Mutating a nanobody against chorismate mutase

The target was chorismate mutase from Negativicutes, with this sequence: MRGIRGAITVEKDTKDEIFQAVKLMVMGMCRTNKIDPSDIGAAIFSATPDLKSAFPAAGARFLKGFDAVPLFDTLEPEIENSLPRCIRALLLVDTDKPQSEIRHIYLGGAISLRPDLQVEE

The starting nanobody had this sequence: DVQLVESGGGLVQAGGSLRLSCAASGFTSDDDIMYWGRQAPGKGREWVSGIVGDDDVTAYASSVKGRFTISRDNAKNTLYLQMNNLKPEDTALYYCARIDADRGPRTYWGQGTQVTVSS

In silico complex, binder last:
Amino acid sequence: MRGIRGAITVEKDTKDEIFQAVKLMVMGMCRTNKIDPSDIGAAIFSATPDLKSAFPAAGARFLKGFDAVPLFDTLEPEIENSLPRCIRALLLVDTDKPQSEIRHIYLGGAISLRPDLQVEE
Amino acid sequence: DVQLVESGGGLVQAGGSLRLSCAASGFTSDDDIMYWGRQAPGKGREWVSGIVGDDDVTAYASSVKGRFTISRDNAKNTLYLQMNNLKPEDTALYYCARIDADRGPRTYWGQGTQVTVSS
């Protein structure tokens, strides 16, 4: 079992923005790591308290193959000066990859969580 | 080895259209996440639109949804952004970014192409 982390921000607290952000983030986590949804044991989401319009997990239900994936929503801790309007995910997956080869996904404003992963030309 | 080169920017009147291209070299995977960001003068980077997967799962910032369309051509290894009904607030340096499924967790960024929308 390995863990894949993802994070993405949205501009506005709307159902549509939350769902499209979750779909992009989760599909990206699967495709970049070559994970079939049937190998996902659990998908755990958090959202910062300023996102109230939808459950992030409901957005993942739209992805092909996610009908059987256990989805769980949590509340992100409210920390001063932390990244606002942020959705995070943790996928627990069955893979033969070591944890050091797993690709974590940071999109939108969440790139600030790992500036060391940014390569500019 | 790897490179992202944006093109298609320029000066355009409000209400006009531009199509941006991002040519990639050194990337071979169809599984990469690709997206456009922008940076206006004196502002931080803003996410614009992203695309991933064979089904082209897409997402758009609320400020551009309905006006901008992201697409890709994997045979040409090129990402596109069709920008319609441009507004002065769309003025920014537009850059593409790519998360390489085969090379690790790093995000690769292009240098950007300038879009200026006059009122």

All structures and outcomes described here were predicted by computation at the binding interface, and none was measured.

Carrying Gly50Val, the nanobody's complex with the target appeared far less stable in prediction than that of the starting design, which remained the parent sequence. Gly50, in the binder's CDR2 loop, had only grazed target Leu24, and with valine no reliable binding pose emerged. Glycine has no side chain, so a branched replacement may simply have lacked room.

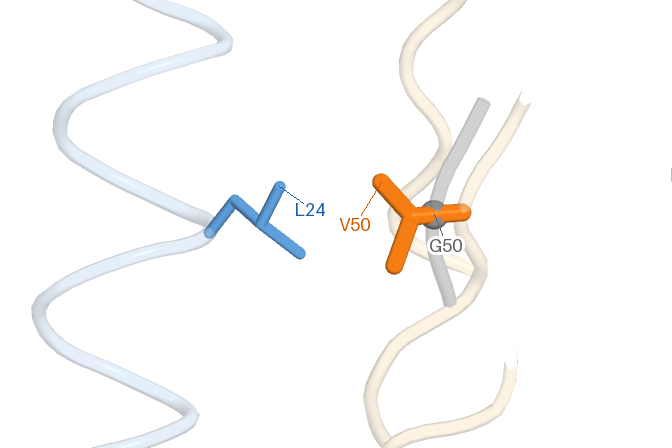
Gly50Val is shown near target Leu24, with the old residue in gray, the new one in orange and the target's residues in blue. Dashes in these pictures mark polar contacts in a single prediction; only those that persist from model to model count as bonds in the text.

When the binder underwent Val52Trp, its complex was predicted to form far less readily than that of the parent sequence. Val52 in CDR2 had rested against Leu24, Met27, Gly28 and Arg31, along one face of a target helix. The mutant could not be placed with confidence, which suggested that an indole ring was too large for a spot so close to the helix.

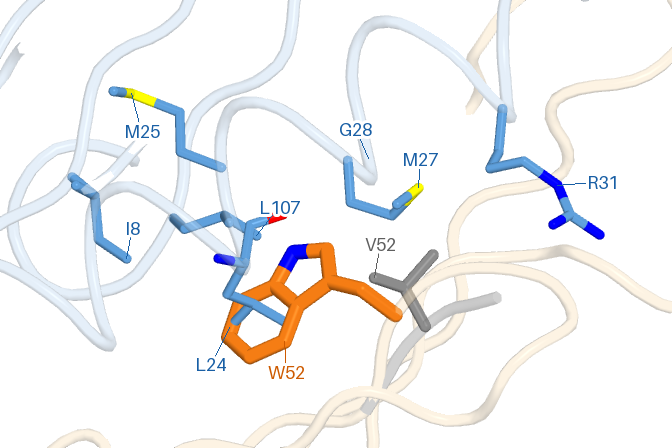
Val52Trp is laid onto the parent's pose, among target residues including Leu24, Met27, Gly28 and Arg31.

Relative to the parent sequence, Ala101Tyr/Arg106Asp/Thr107Val made the nanobody a far poorer predicted binder. In its CDR3, Ala101 had touched target Thr32, Arg106 had lain against target Val119, and Thr107 had formed backbone hydrogen bonds with target Leu117 and Val119. The mutant had no dependable pose, and the effects of added bulk, a reversed charge and a lost hydroxyl could not be separated.

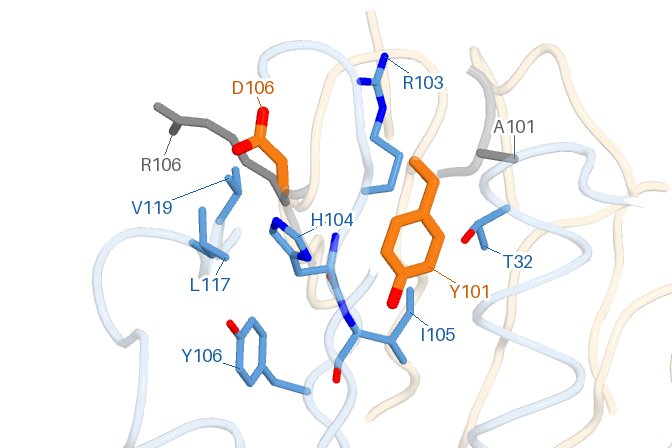
Ala101Tyr and Arg106Asp are laid onto the parent's pose, near target Thr32, Arg103, Leu117 and Val119.

With Gly53Leu, the modelled complex looked much less stable than that of the parent sequence. Gly53 in CDR2 had made only glancing contact with target Arg31, yet its replacement left the binder's placement uncertain. The loop may have needed a backbone shape that glycine adopts easily, or there may have been no space for leucine.

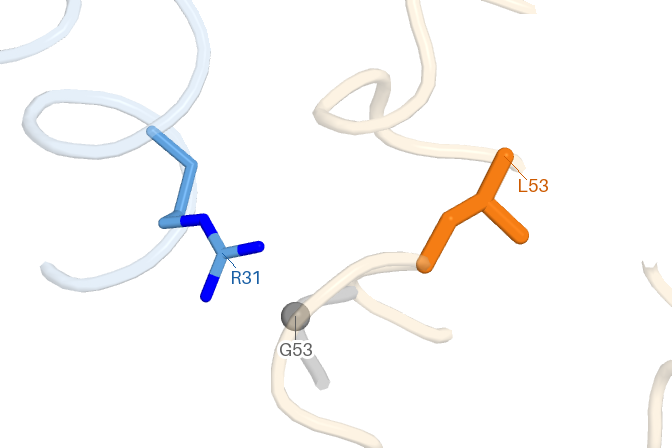
Gly53Leu is laid onto the parent's pose beside target Arg31.

After Thr107Trp, the complex was expected to form about as readily as before, and the parent sequence was kept. This CDR3 position retained its backbone hydrogen bonds to target Leu117 and Val119, while the new ring reached target Ile105 and Leu107. Binder Ile33, Arg45 and Ile99 also gained contacts. The extra packing brought no clear benefit, a reminder that touching more of the target need not improve a design.

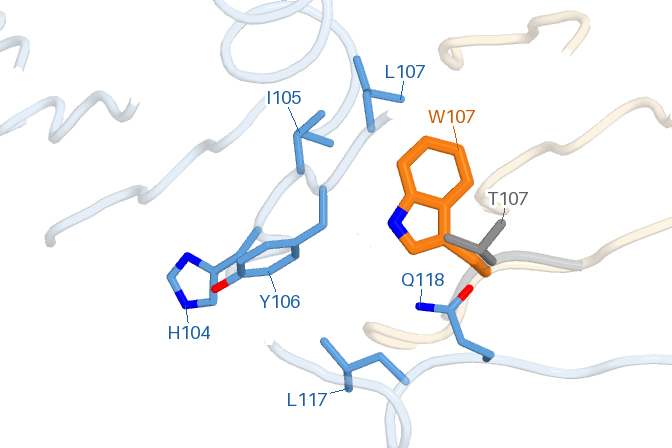
Thr107Trp is shown with target residues including Ile105, Leu107, Leu117 and Gln118.

Compared with the parent sequence, Val52Leu gave a roughly equivalent predicted binder and was not retained. Leucine kept the CDR2 contacts with target Met27 and Arg31, gave up those with Leu24 and Gly28, and added a backbone hydrogen bond to Arg31. The gain and losses may have offset one another.

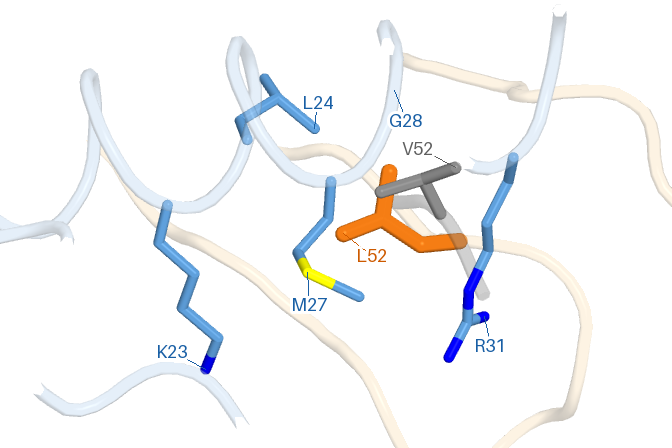
Val52Leu is shown against target Lys23, Leu24, Met27, Gly28 and Arg31.

Carrying Asp54Asn, the computed complex appeared about as stable as that of the parent sequence, which stayed in place. Asp54 in CDR2 had formed a salt bridge with target Arg31, whereas the neutral asparagine hardly reached it. That bridge seemed dispensable, perhaps because binder Asp31 also paired with the same arginine.

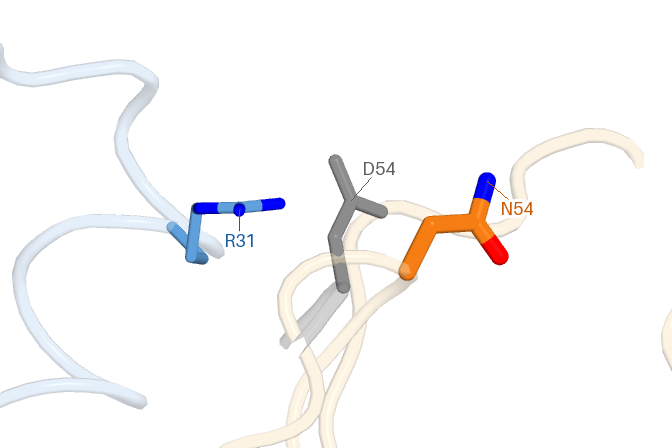
Asp54Asn is shown beside target Arg31.

When the binder took on Gly50Ser/Gly104Tyr/Thr107Asn, its complex was predicted to form much less readily. In the parent sequence, Gly50 had brushed target Leu24, Gly104 in CDR3 had brushed target Arg103, and Thr107 had paired with the target's backbone. No trustworthy pose remained. The result echoed Gly50Val, although either CDR3 mutation could also have been responsible.

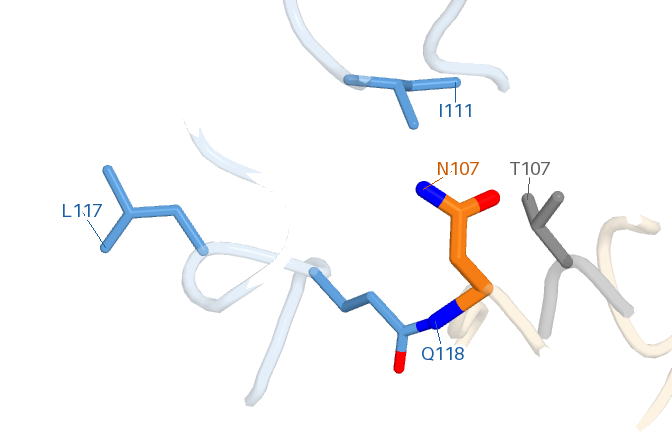
Thr107Asn is shown with target Ile111, Leu117 and Gln118.

Relative to the parent sequence, Gly104Phe made the nanobody a poorer predicted binder. Phenylalanine, like glycine, only skimmed target Arg103, so its ring found little to lie against. The binder's own Arg103 gained a backbone hydrogen bond to target Arg103, while binder Val57 lost contact with target Lys23. CDR3 may have given up useful flexibility without burying the new hydrophobic group in return.

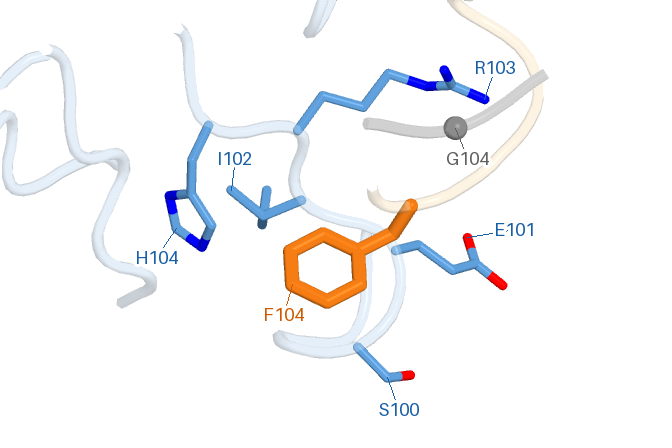
Gly104Phe is shown beside the target stretch from Ser100 to His104.

With Asp102Glu, the modelled complex appeared more stable than that of the parent sequence. Aspartate at this CDR3 position had scarcely touched target Lys34 and Arg103. Glutamate formed a salt bridge with Lys34 and a backbone hydrogen bond to Arg103, probably because its extra methylene let the same negative charge reach farther. This mutant became the parent sequence.

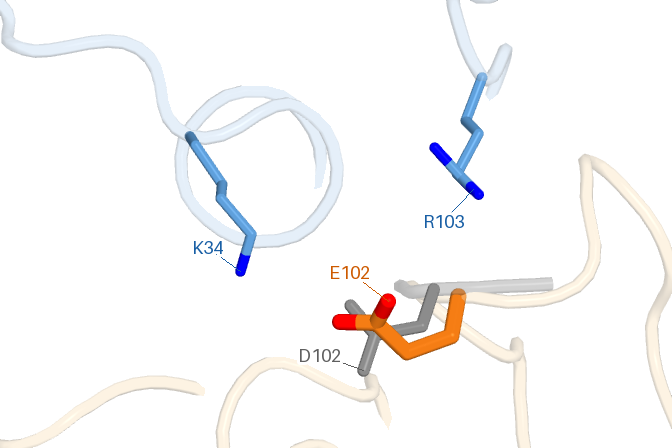
Asp102Glu is shown with target Lys34 and Arg103.

Once the binder underwent Pro105Ala, its complex was expected to form far more readily than that of the new parent sequence. Proline in CDR3 had leaned on target Leu117, whereas alanine lay against target Arg103, and binder Trp109 lost a backbone hydrogen bond with target Val119. These contacts did not explain so large a gain. Proline's ring restricts the backbone, so removing it may have let the loop settle more comfortably. The mutation was carried forward with Asp102Glu.

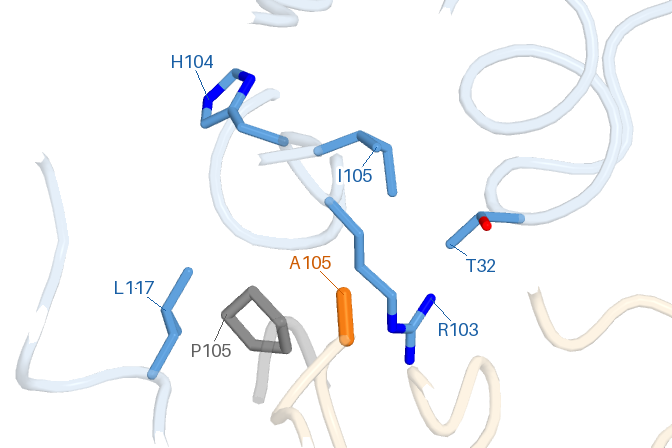
Pro105Ala is shown with target Thr32, Arg103, His104, Ile105 and Leu117.

Set against this parent sequence, Val52Ile yielded a poorer predicted binder. Isoleucine still met target Leu24, Met27 and Arg31 but no longer touched Gly28, while binder Ile33 gained contact with target Leu107. A glycine leaves a shallow hollow on a helix, and in this setting the smaller valine may have fitted it more closely.

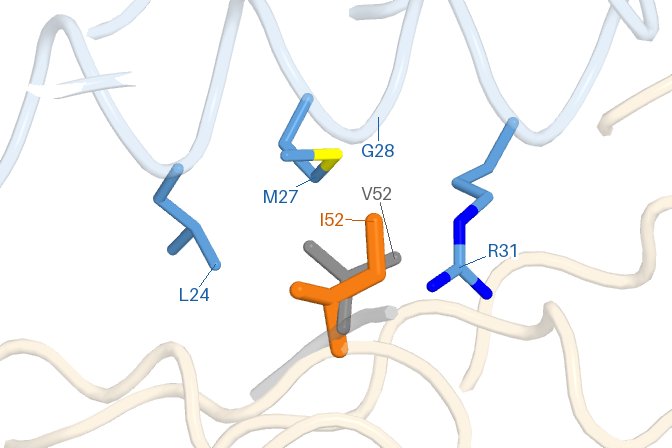
Val52Ile is shown against target Leu24, Met27, Gly28 and Arg31.

Carrying Asp55Gly, the computed complex seemed less stable than that of the parent sequence. Asp55 in CDR2 had only a marginal contact with target Lys64, and glycine had no consistent partner. Elsewhere, binder Trp47 gained contacts with target Ile8, Thr9 and Gln20, but binder Val52 parted from target Leu24, and target Arg31 lost its packing with binder Asp31 and its salt bridge with binder Asp54. The cost was probably indirect, arising from how the loop sat on the helix.

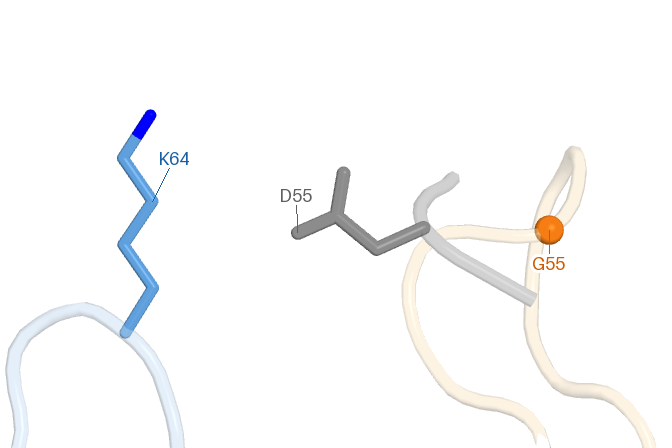
Asp55Gly is shown near target Lys64.

After Gly104Glu/Thr107Phe/Tyr108Leu, all in CDR3, the complex was predicted to form far less readily than that of the parent sequence. Glu104 hardly engaged target Arg103 despite their opposite charges. Phe107 nestled against target Tyr106, Ile111, Leu117 and Gln118 but lost the backbone hydrogen bond to Val119, and Leu108 did not replace tyrosine's contact with that valine. Binder Val52 also lost target Leu24 and Gly28. The looser hold on target Val119 was a plausible cause, though no single mutation could be blamed.

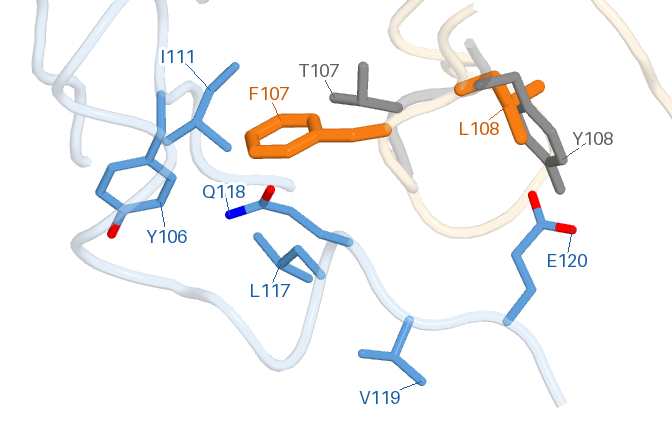
Thr107Phe and Tyr108Leu are shown with target Tyr106, Ile111 and Leu117 through Glu120.

Relative to the parent sequence, Ile51Leu made the nanobody a weaker binder in prediction. Both side chains at this CDR2 position only grazed target Leu24. The neighboring binder Val52, however, lost its contact with that leucine, while binder Trp47 gained contacts with target Ile8, Thr9 and Ala21. Moving the side chain's branch point may have altered how the loop was supported.

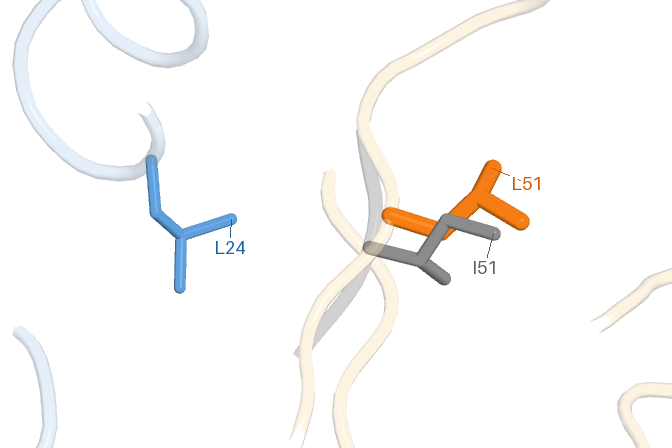
Ile51Leu is shown near target Leu24.

With Val52Ile/Asp55Gly/Ile99Val, the modelled complex appeared more stable than that of the parent sequence. Ile52 lay against target Leu24, Met27 and Arg31, Gly55 had no lasting contact, and the shorter Val99 in CDR3 drew back from target Ile105. In CDR1, Ile33 reached target Leu107, and Tyr35 settled against target Gly108 and hydrogen-bonded to its backbone. Binder Asp31 stopped packing against target Arg31, binder Asp54 lost its salt bridge, and binder Ala101 eased away from target Thr32.

Two of these mutations had been unfavorable alone, and Ile99Val was never tried by itself, so the credit belonged to the combination. One reading was that together they let CDR1 sit closer to the target. All three entered the parent sequence.

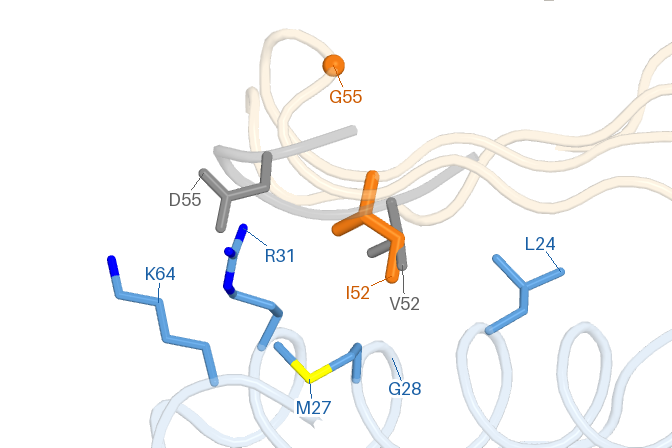
Val52Ile and Asp55Gly are shown with target Leu24, Met27, Gly28, Arg31 and Lys64.

When the binder underwent Tyr35Glu/Ala59Phe/Ala101Ile, its complex was expected to form much less readily than that of the updated parent sequence. Glu35 kept the hydrogen bond to target Gly108 but lost the ring's packing against Leu107 and Gly108. Phe59 in CDR2 spread from target Gln20 onto Ala21 and Leu24, and Ile101 engaged target Thr32 and Arg103. The pose shifted, with binder Trp47 losing target Thr9 and Ala21, and binder Thr58 losing its hydrogen bond to target Lys23. Both a charge beside a hydrophobic patch and added bulk could have contributed.

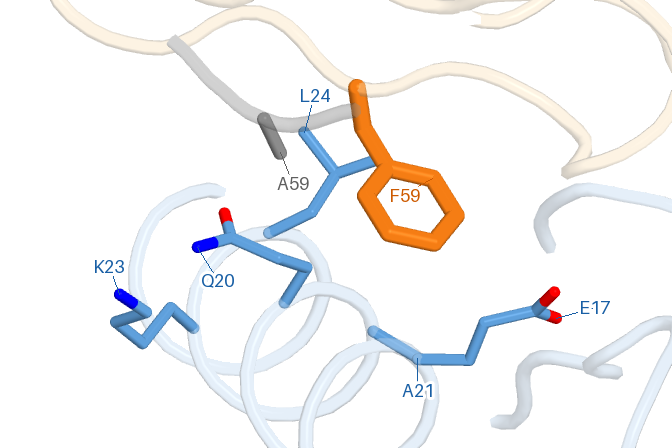
Ala59Phe is shown against target Glu17, Gln20, Ala21, Lys23 and Leu24.

Compared with the parent sequence, Ile52Val/Ala101Pro/Arg106Ile produced a far poorer predicted binder. Val52 traded target Leu24 for Gly28, Pro101 pressed on target Thr32, and Ile106 traded target Leu117 for Gln118 while keeping Val119. These modest exchanges did not account for the size of the loss. A stiffer CDR3, the missing positive charge or disruption of the earlier combination might each have mattered.

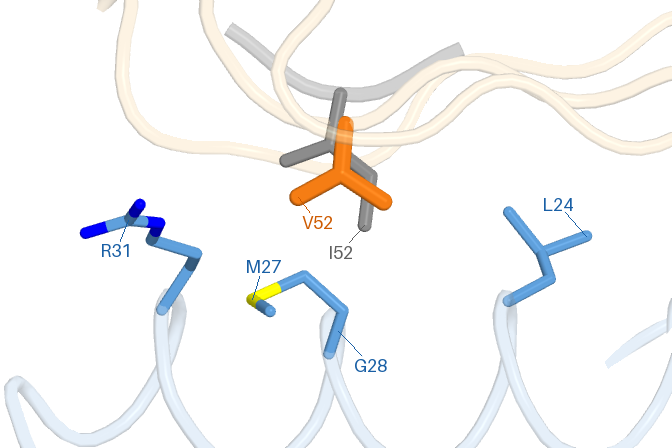
Ile52Val is shown against target Leu24, Met27, Gly28 and Arg31.

Carrying Ala101Leu, the computed complex appeared less stable than that of the parent sequence. Leucine made firm contact with target Thr32, which alanine had only brushed, but binder Thr107 lost its packing against target Gln118. Extra bulk at one point in CDR3 may have displaced another part of the loop. Every mutant that enlarged Ala101 fared worse, although only this one isolated the position.

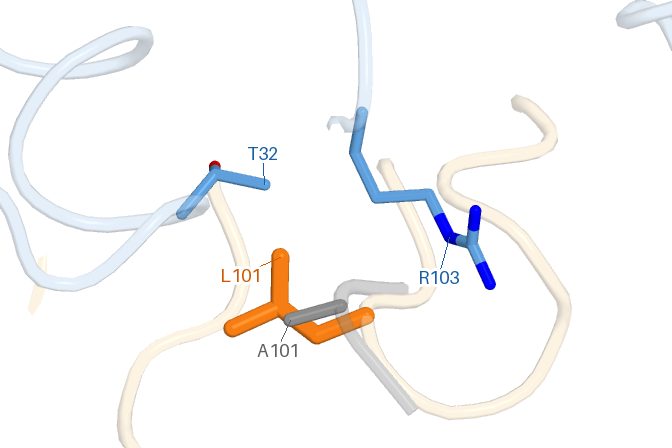
Ala101Leu is shown with target Thr32 and Arg103.

The best design overall carried Val52Ile/Asp55Gly/Ile99Val/Asp102Glu/Pro105Ala. It had a confidently modelled interface and was predicted to be a far better binder than the starting nanobody.

Its sequence was: DVQLVESGGGLVQAGGSLRLSCAASGFTSDDDIMYWGRQAPGKGREWVSGIIGDGDVTAYASSVKGRFTISRDNAKNTLYLQMNNLKPEDTALYYCARVDAERGARTYWGQGTQVTVSS

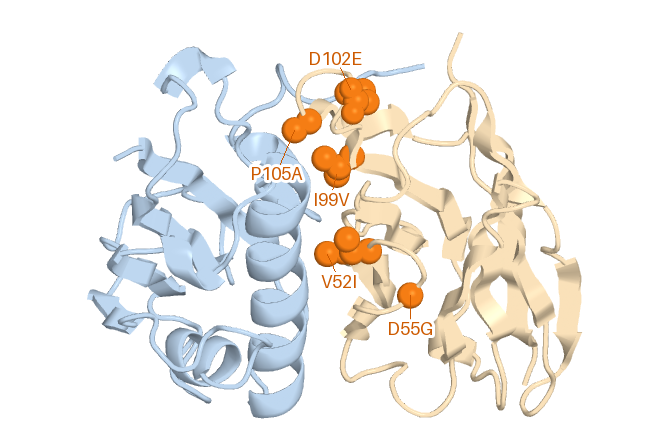
The whole final complex is shown with the target in pale blue, the binder in pale orange and the side chains that differ from the start as orange spheres.

Taken together, the predictions favored a hydrophobic center with polar contacts around it. Binder Ile33 and Tyr35 covered target Leu107, while binder Trp47 lay against target Ile8, Gln20, Ala21, Leu24 and Gly108. Both aromatic residues also hydrogen-bonded to the target's backbone. Binder position 52 suited a medium aliphatic side chain facing the helix, with isoleucine favored only alongside Gly55 and Val99. Around this center, binder Asp31 and Asp56 paired with target Arg31, binder Lys65 paired with target Asp16, and binder Thr58, Tyr60 and Ser62 hydrogen-bonded along the helix, although these polar positions were never varied.

In CDR3, the predictions favored keeping the backbone of position 107, as threonine or tryptophan, paired with target Leu117 and Val119, with binder Tyr108 resting on that valine. They preferred alanine to proline at binder position 105 and glutamate to aspartate at 102, though the glutamate's salt bridge was not evident in the final model. They disfavored replacing binder Gly50, Gly53 or Gly104 with the larger residues tried, enlarging Ala101, exchanging Ile51 for leucine, and placing tryptophan at 52. Against this target, keeping small residues small generally served the modelled complex better than adding bulk.